# Editing a minibinder against 2-hydroxychromene-2-carboxylate isomerase

The target was 2-hydroxychromene-2-carboxylate isomerase from Hyphomicrobiales.

Target sequence: MILKKVKCFFNFRSPYAYLGVKKAIEENIDMEFFPLCYMPKEIVEFFVKASGNEYKRSYLYLDCERLFKQIGIENVGDILSKEANWPKVHAAWLSANDNGLGNDFMMEAFNQRWHQKNDLGHTEIISNICEKIGFSSDTALSAMDDKDFDDRLKSYTKIMRKYKVFGVATFVYEGEIFWGQDRVYALKDKINE

Starting minibinder: MSDDETDDQVIMSFFDLLDDLAPNNDDDIFSFSEILSLFREAMRRRGNDDDDLFENLLSVFLR

In silico complex, binder last:
Amino acid sequence: MILKKVKCFFNFRSPYAYLGVKKAIEENIDMEFFPLCYMPKEIVEFFVKASGNEYKRSYLYLDCERLFKQIGIENVGDILSKEANWPKVHAAWLSANDNGLGNDFMMEAFNQRWHQKNDLGHTEIISNICEKIGFSSDTALSAMDDKDFDDRLKSYTKIMRKYKVFGVATFVYEGEIFWGQDRVYALKDKINE
Amino acid sequence: MSDDETDDQVIMSFFDLLDDLAPNNDDDIFSFSEILSLFREAMRRRGNDDDDLFENLLSVFLR
Repeated sequence: MILKKVKCFFNFRSPYAYLGVKKAIEENIDMEFFPLCYMPKEIVEFFVKASGNEYKRSYLYLDCERLFKQIGIENVGDILSKEANWPKVHAAWLSANDNGLGNDFMMEAFNQRWHQKNDLGHTEIISNICEKIGFSSDTALSAMDDKDFDDRLKSYTKIMRKYKVFGVATFVYEGEIFWGQDRVYALKDKINE
Repeated sequence: MSDDETDDQVIMSFFDLLDDLAPNNDDDIFSFSEILSLFREAMRRRGNDDDDLFENLLSVFLR
């Protein structure tokens, strides 16, 4: 009997995407990964309308710091302030994924950003990731500037709309959606039913 | 003008900028970099330099 894979929507920017993916891997959940580095206009408008609450902002940073502290990582504020050309970072991942190394790339990129506090916006860091996982740096860097890869990244908004995904990490199992690192236990319970 | 009214004007200006960039239905998607750039421009057009408003925007996209 072939078990259905979980769809996992992630990105490299979000601390909660990393925490969710890490927890799901620790729970031995078999996943197919979908990069969300583009957002539909209606989702952007929804989040921008919600952006005026300083109390929620303070809570999210507090919650992020305490969750990272539980896994031995402190002071993530500096790396959270560093923005990259996120589509280019995910294009590098997509090229590795095309060659069967997507999971390896993803986990090393998370290591670089969250454990090593390195800026994924630097091509030197992307090259280091490739070297560590045995993937071609030239292939990854070429994908970062390739319109066809960028178009593929944009196309993931179609499946995002299909499953009504609005944030990361989000897991989809047999059409049921689980949003956030704090829902991985419910996802695992559902899989084991 | 209250801070809430000024913030609303920035948000409305941001929506106008989104509409200008994505007049076609199939082009109604944005990268995070584009969102930040447009929000900075909306703030600039309204003379709003409130760092808390921008930080609130950054925080809602953490999840």

All structures and outcomes here were predicted by computation, and none was measured.

## Helices 2 and 3

The first variant was Leu36Phe/Val60Glu. The binder's Leu36, in helix 2, had rested against the target's Glu83, and Val60, in helix 3, against the target's Phe47 and Ser51. Carrying both edits, the binder was predicted to be stronger than the starting design. Phe36 added the target's Arg13, while Glu60 kept the valine's partners, reached the target's Ala50 and formed a salt bridge with its Lys56. Either the broader ring or the charge pair could have helped, and both were carried forward.

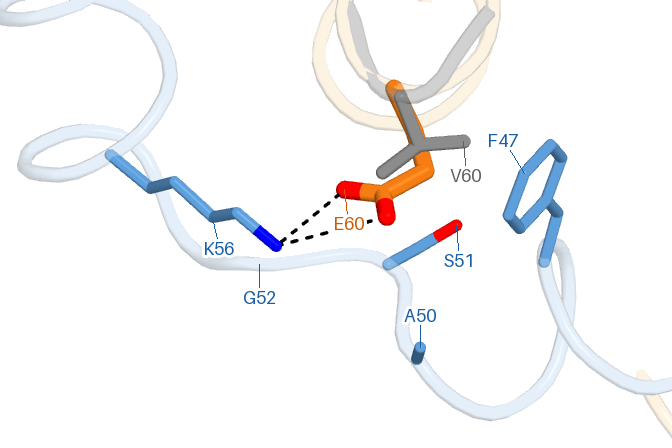
Val60Glu, with the old side chain in gray, the new one in orange and the target's Phe47, Ala50, Ser51, Gly52 and Lys56 in blue. Here and below, any dashes link polar atoms that lie close in one sampled model; the text goes by what most predictions agree on, which may be fewer bonds.

## Helical faces and the connecting loop

In Phe15Lys/Phe36Met, the outgoing rings had touched the target's Glu45, Val48 and Lys49 from helix 1, and its Arg13 and Glu83 from helix 2. The result was a large loss of predicted affinity against the best design so far. Lys15 sat near the target's Lys49, and Met36 made no lasting contact. Charge repulsion and lost nonpolar packing probably both counted.

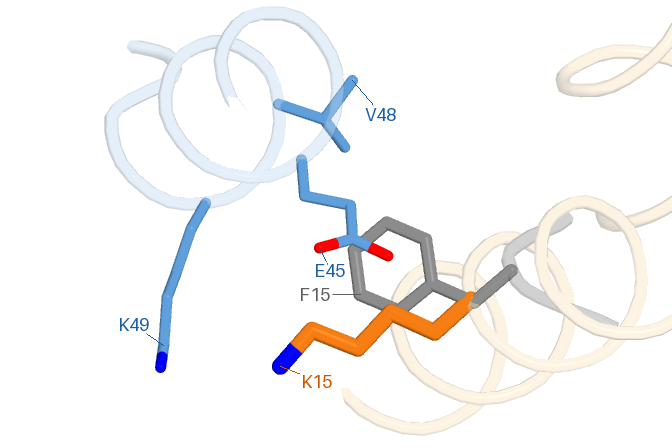
Phe15Lys beside the target's Glu45, Val48 and Lys49.

Leu57Trp/Phe61Ile changed helix 3. Leu57 had touched the target's Val48, and Phe61 had lain against the target's Met39, Phe47 and Val48, its backbone hydrogen-bonded to Arg13. Given these edits, the variant was expected to fall far short of the best design so far. It could not be placed reliably on the target. Tryptophan may have been too bulky, or the β-branched isoleucine the wrong shape.

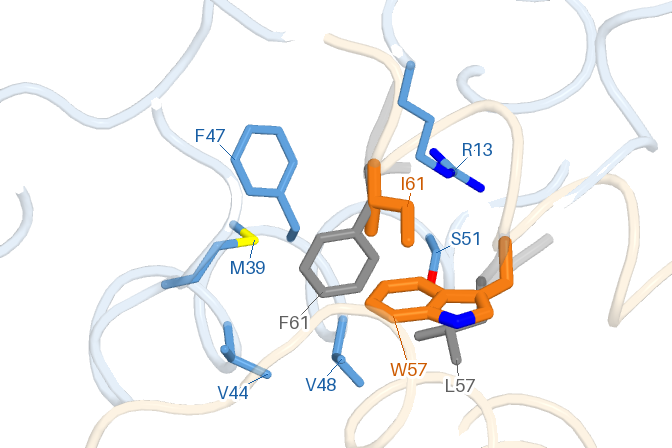
Leu57Trp and Phe61Ile among the target's Arg13, Met39, Val44, Phe47, Val48 and Ser51.

Next came Phe30Val/Asn56Arg. Phe30, in the loop before helix 2, had paired its backbone with the target's Met39 and leaned on its Lys41. Asn56, in helix 3, had touched the target's Gly52 and Asn53 and hydrogen-bonded to its Gly52 and Arg57. The prediction was a much worse binder. Val30 kept the backbone pairing but lost Lys41, and Arg56 traded the hydrogen bonds for a salt bridge to the target's Glu54. That bridge apparently could not repay the losses.

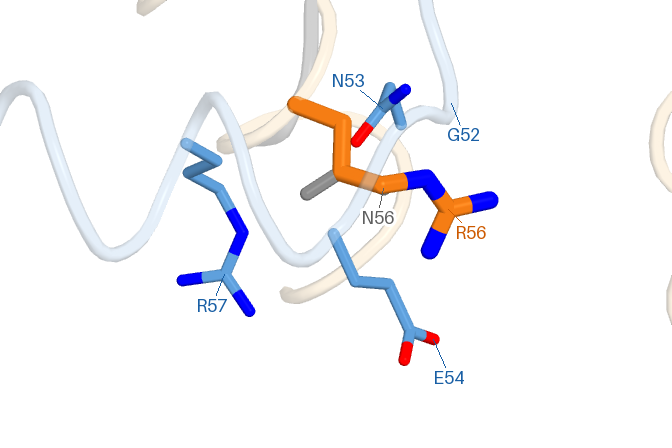
Asn56Arg with the target's Gly52, Asn53, Glu54 and Arg57.

## The C-terminal segment and its surroundings

Phe61Tyr/Leu62Phe enlarged Phe61, on the target's Met39, Phe47 and Val48, and Leu62, which had nestled against the target's Pro15, Leu60 and Leu80 with a backbone hydrogen bond to Ser14. Predicted recognition was far poorer than in the best design so far. No dependable complex emerged. These sites may have had little room for a polar hydroxyl or an extra ring.

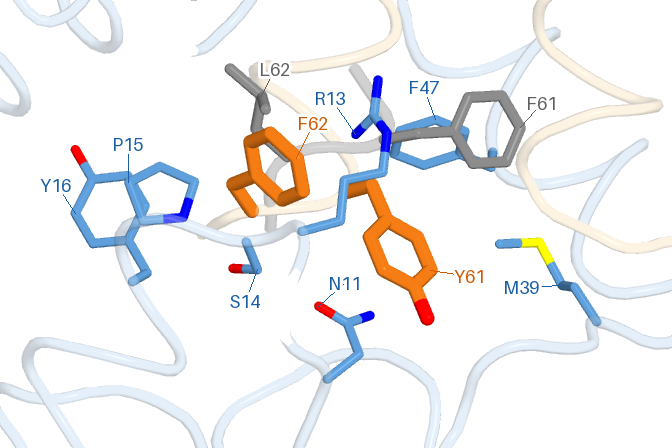
Phe61Tyr and Leu62Phe near the target's Arg13, Ser14, Pro15, Tyr16, Met39 and Phe47.

Phe15Ala/Arg63Asp removed the ring from the target's Glu45, Val48 and Lys49 and reversed the last residue's charge. Arg63 had lain against the target's Tyr16 and Trp179, with backbone hydrogen bonds to Val168 and Trp179 and a salt bridge to Asp182. With these edits, the binder was probably much weaker. Its position on the target became uncertain. Alanine offered little surface for packing, and aspartate might have been repelled by Asp182.

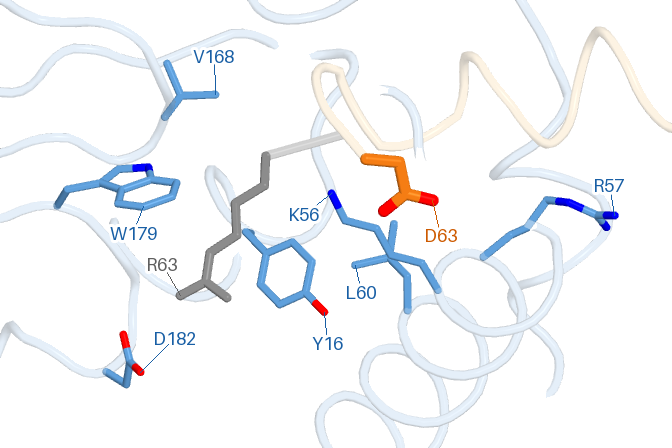
Arg63Asp, laid onto the earlier design's pose, near the target's Tyr16, Val168, Trp179 and Asp182.

In Phe30Gln/Leu57Phe, the old residues had met the target's Met39 and Lys41 from the loop, and its Val48 from helix 3. Predicted affinity dropped steeply. Gln30 kept only the backbone pairing with Met39. Phe57 still touched Val48, but the binder's Ile11 no longer did. Losing the ring beside Lys41 was a plausible cause, as was crowding around Val48.

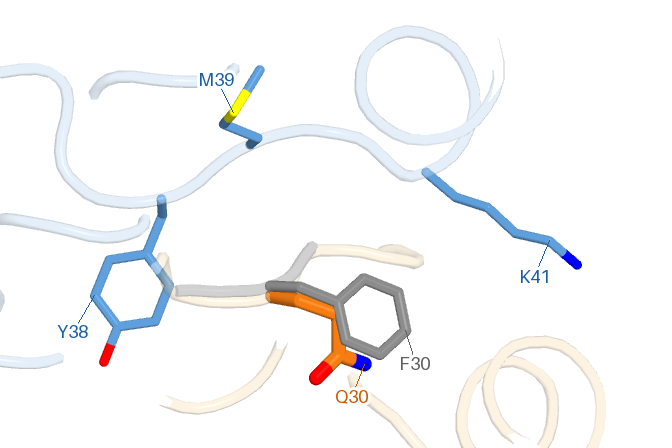
Phe30Gln beside the target's Tyr38, Met39 and Lys41.

Ile11Asp/Glu60Lys altered Ile11, on the target's Val48, and Glu60, which had touched the target's Phe47, Ala50 and Ser51 and paired with its Lys56. This variant was expected to bind far less well than the best design so far. No trustworthy binding arrangement was found. Both edits looked chemically costly, one putting a charge against a nonpolar side chain and the other turning an attraction into a likely repulsion.

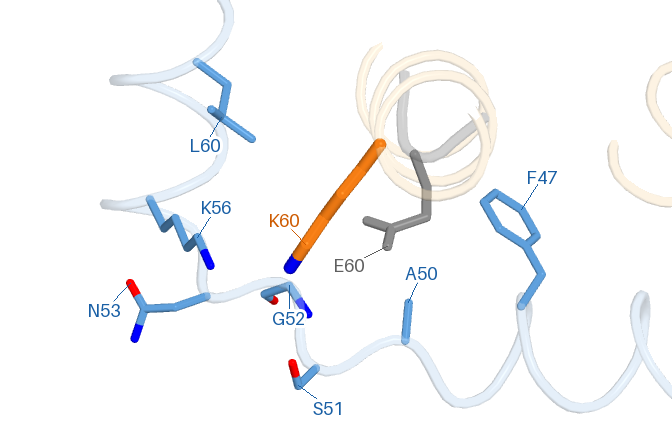
Glu60Lys with the target's Phe47, Ala50, Ser51 and Lys56.

## The nonpolar core and its rim

Phe14Tyr/Asp52His changed a helix 1 ring that had covered the target's Val44 and Val48, and a helix 3 aspartate that had bridged to the target's Arg57 while lying close to its Glu54. The modelled result was a worse binder. Tyr14 kept both valines, and His52 hydrogen-bonded to Glu54 but gave up the salt bridge. That bridge may have been worth more than relief from the like charge, or the hydroxyl may have suited the nonpolar patch poorly.

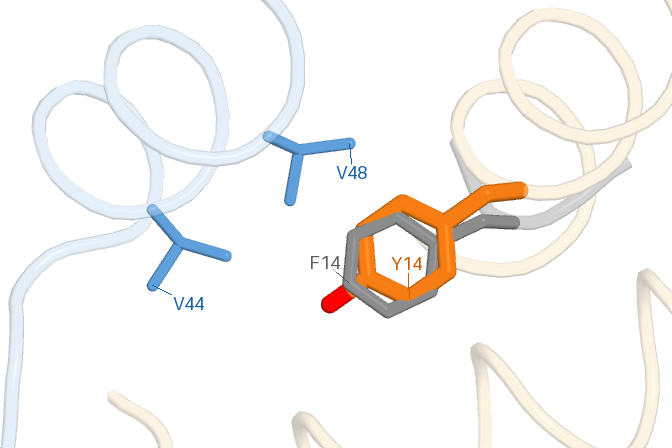
Phe14Tyr over the target's Val44 and Val48.

Ile29Asp/Phe61Leu followed. The loop's Ile29 had touched the target's Tyr38, Met39, Lys154 and Thr157, and Phe61 its Met39, Phe47 and Val48. Recognition was predicted to be poorer than in the best design so far. Asp29 held only Thr157, now with a hydrogen bond, while Leu61 let go of Val48. The loop lost more of its packing, which suggested that it bore much of the cost.

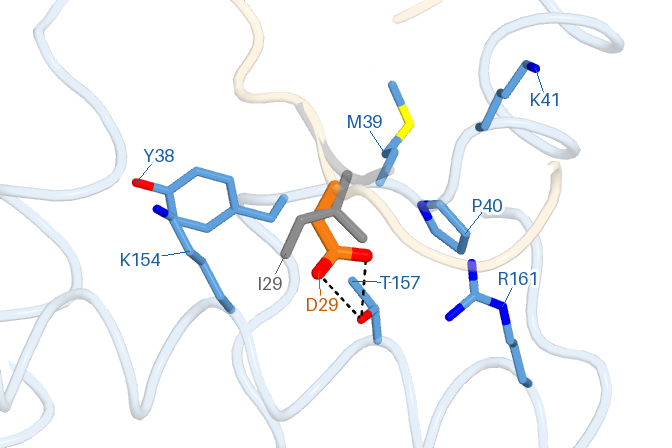
Ile29Asp among the target's Tyr38, Met39, Lys154, Thr157 and Arg161.

Leu18Val/Leu57Ala shortened Leu18, which had reached the target's Lys41 and Glu45 from helix 1, and Leu57, on the target's Val48. Carrying both, the binder was probably far weaker. It had no well-defined placement on the target. Shorter side chains could have left gaps at the interface or loosened the binder's own helical bundle.

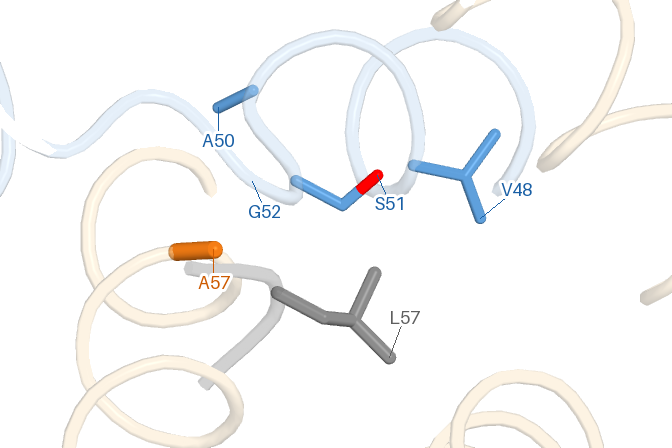
Leu57Ala near the target's Val48, Ala50, Ser51 and Gly52.

## The loop and the helix ends

Ile29Asp/Leu62Val again replaced the isoleucine on the target's Tyr38, Met39, Lys154 and Thr157, along with the leucine on its Pro15, Leu60 and Leu80. Predicted affinity fell. Asp29 kept Tyr38 and Thr157 and formed a salt bridge with the target's Arg161, and Val62 exchanged Leu80 for the target's Tyr16 and Ile79. Both aspartate variants had lost Met39 and Lys154 from position 29, hinting that polar bonds were a poor substitute for isoleucine's packing.

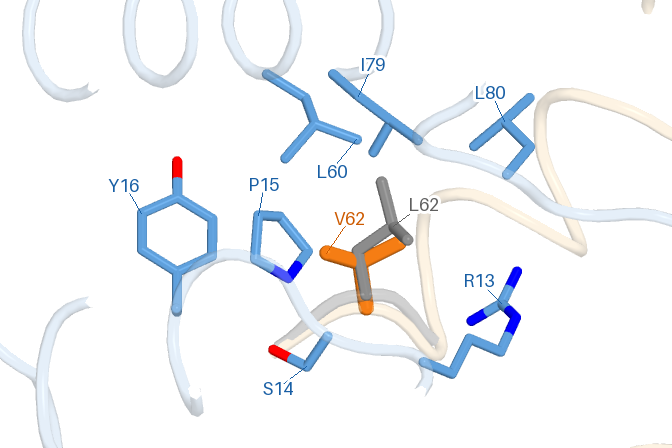
Leu62Val among the target's Ser14, Pro15, Tyr16, Leu60, Ile79 and Leu80.

Leu18Asn/Phe30Glu edited two residues that had both leaned on the target's Lys41, with Leu18 also touching its Glu45 and Phe30 backbone-paired to its Met39. The variant was expected to trail the best design so far by a wide margin. Its docking was too uncertain to read contacts from. Although glutamate might seem a natural partner for lysine, the binder probably relied on nonpolar contact with that side chain's hydrocarbon stem.

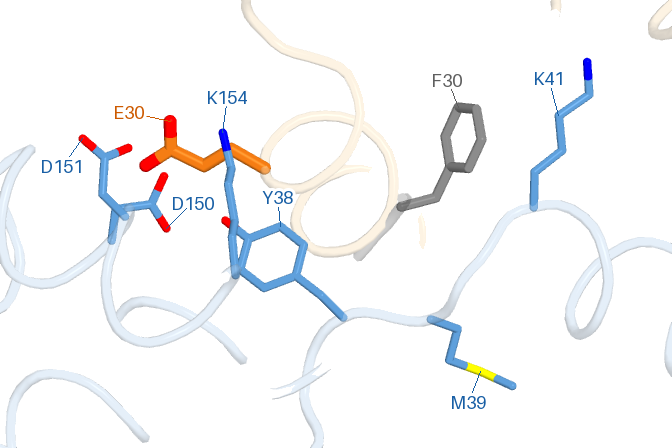
Phe30Glu, laid onto the earlier design's pose, near the target's Tyr38, Met39, Lys41, Asp150, Asp151 and Lys154.

Phe32Ala/Arg63Val trimmed Phe32, which had met the target's Arg13, Met39 and Trp86 from helix 2, and Arg63, which had engaged the target's Tyr16, Val168, Trp179 and Asp182. This gave a worse binder in the prediction. Ala32 only grazed the target's Cys37 and Trp86. Val63 kept the backbone bond to Val168 and contact with Trp179, but lost Tyr16 and the salt bridge. Both side chains were probably too short for their sites.

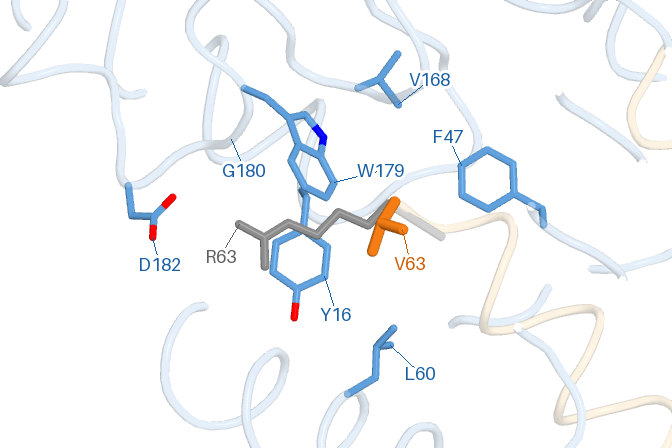
Arg63Val with the target's Tyr16, Val168, Trp179 and Asp182.

## Helices 1 and 3

In Phe15Leu/Leu58Lys, Phe15 had touched the target's Glu45, Val48 and Lys49, while Leu58 had offered only a backbone hydrogen bond to the target's Arg13. Predicted recognition improved over the best design so far. Leu15 kept Glu45 and Lys49. Lys58 retained the backbone bond and added a hydrogen bond to the backbone of the target's Ser81 and a salt bridge to its Glu83. Putting an idle side chain to work was an attractive explanation, though neither edit was tested alone. Both were carried forward.

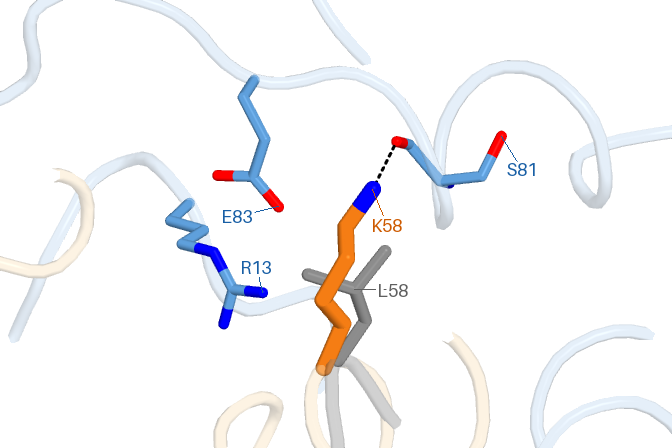
Leu58Lys beside the target's Arg13, Ser81 and Glu83.

Asp7Phe/Phe61Leu changed Asp7, a helix 1 residue with no consistent target contact, and Phe61, now against the target's Met39, Val44, Phe47 and Val48. With these edits, predicted binding was about the same as for the new best design so far. Phe7 reached the target's Ser51 and Gly52, and Leu61 lost both valines. Either the effects cancelled or both were small, and neither edit was kept.

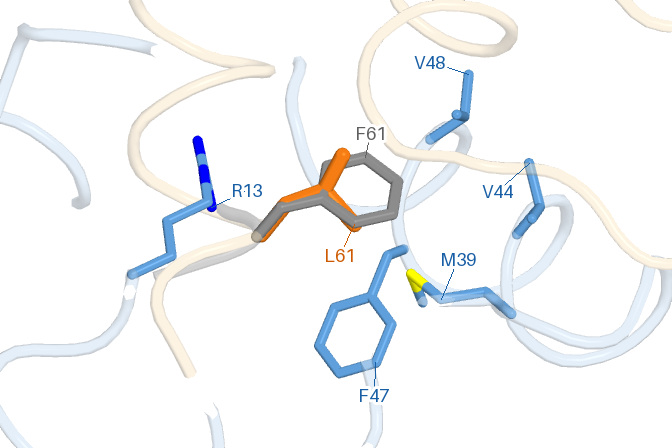
Phe61Leu among the target's Arg13, Met39, Val44, Phe47 and Val48.

Asp7Phe/Ser59Ala replaced the same unengaged aspartate, together with a helix 3 serine that had touched the target's Arg57. Predicted affinity was essentially level, and the variant was set aside. Phe7 again met the target's Ser51 and Gly52, Ala59 kept Arg57, and the binder's Lys58 lost its salt bridge. With both Phe7 variants neutral, the added ring seemed to bring little, which also suggested that Leu61 had been tolerated.

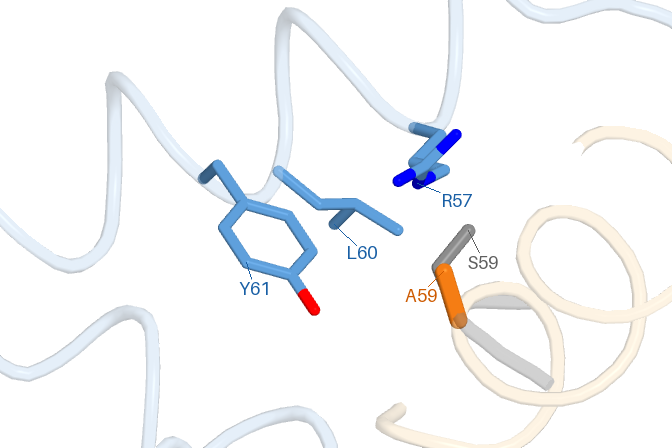
Ser59Ala near the target's Arg57, Leu60 and Tyr61.

Leu15Thr/Leu18Ile altered the helix 1 leucines that had covered the target's Glu45 and Lys49, and its Lys41 and Glu45, respectively. The variant was expected to fall short of the best design so far. Thr15 only brushed its former partners, and Ile18 kept Lys41 but lost Glu45. These β-branched residues probably lacked leucine's reach, and they also tend to favor helices less.

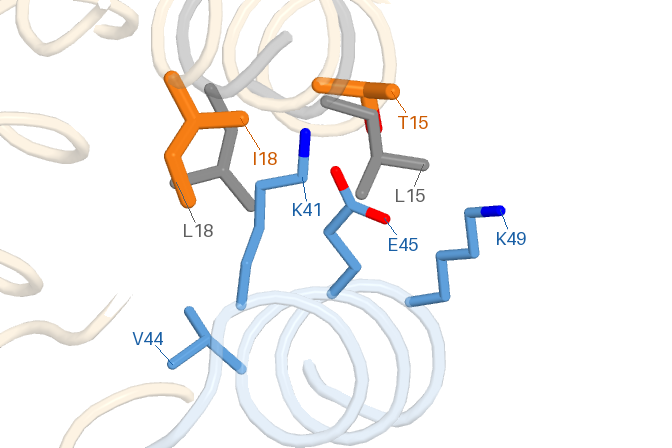
Leu15Thr and Leu18Ile facing the target's Lys41, Val44, Glu45 and Lys49.

## What the target wants from a binder

The best design overall carried Phe15Leu/Leu36Phe/Leu58Lys/Val60Glu. It was predicted to bind far better than the starting design, with a confidently modelled interface.

Final sequence: MSDDETDDQVIMSFLDLLDDLAPNNDDDIFSFSEIFSLFREAMRRRGNDDDDLFENLKSEFLR

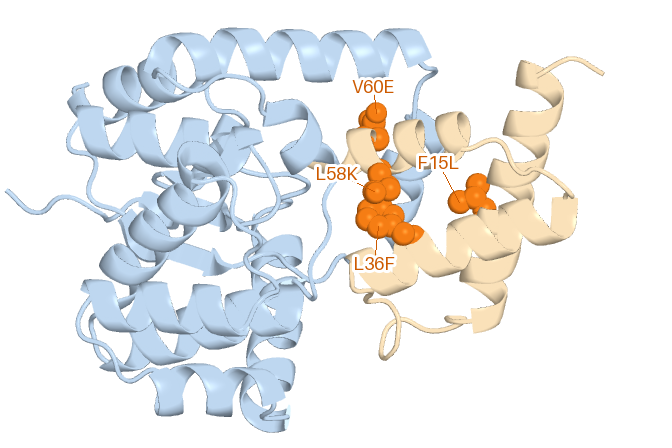
The final complex, with the target in pale blue, the binder in pale orange and the side chains that differ from the start as orange spheres.

Because edits came in pairs, preferences at single positions remained inferences. The predictions favored a nonpolar core, with the binder's Ile11, Phe14, Leu57 and Phe61 covering the target's surface around Val44, Phe47 and Val48. Leucine appeared acceptable at 61. Beside that core, they favored leucines at 15 and 18 and phenylalanine at 30 against the target's Lys41, Glu45 and Lys49, charged residues that seemed to serve largely as packing surfaces. Ile29, Phe32, Phe36 and Leu62 extended the binder's nonpolar contact.

Charges were favored where they complemented the target: the binder's Asp52 by Arg57, Lys58 by Glu83 and Glu60 by Lys56. A long, basic Arg63 was favored against the target's Tyr16 and Trp179, although its salt bridge to Asp182 was absent from the final model. Backbone hydrogen bonds held the binder's loop to the target's Met39 and Lys41, and its C-terminal segment to the target's Arg13, Ser14, Val168 and Trp179.

The predictions argued against shortening the packing residues or making them polar, enlarging positions 57 and 62, reversing the charges at 60 and 63, and giving up good packing for a new salt bridge.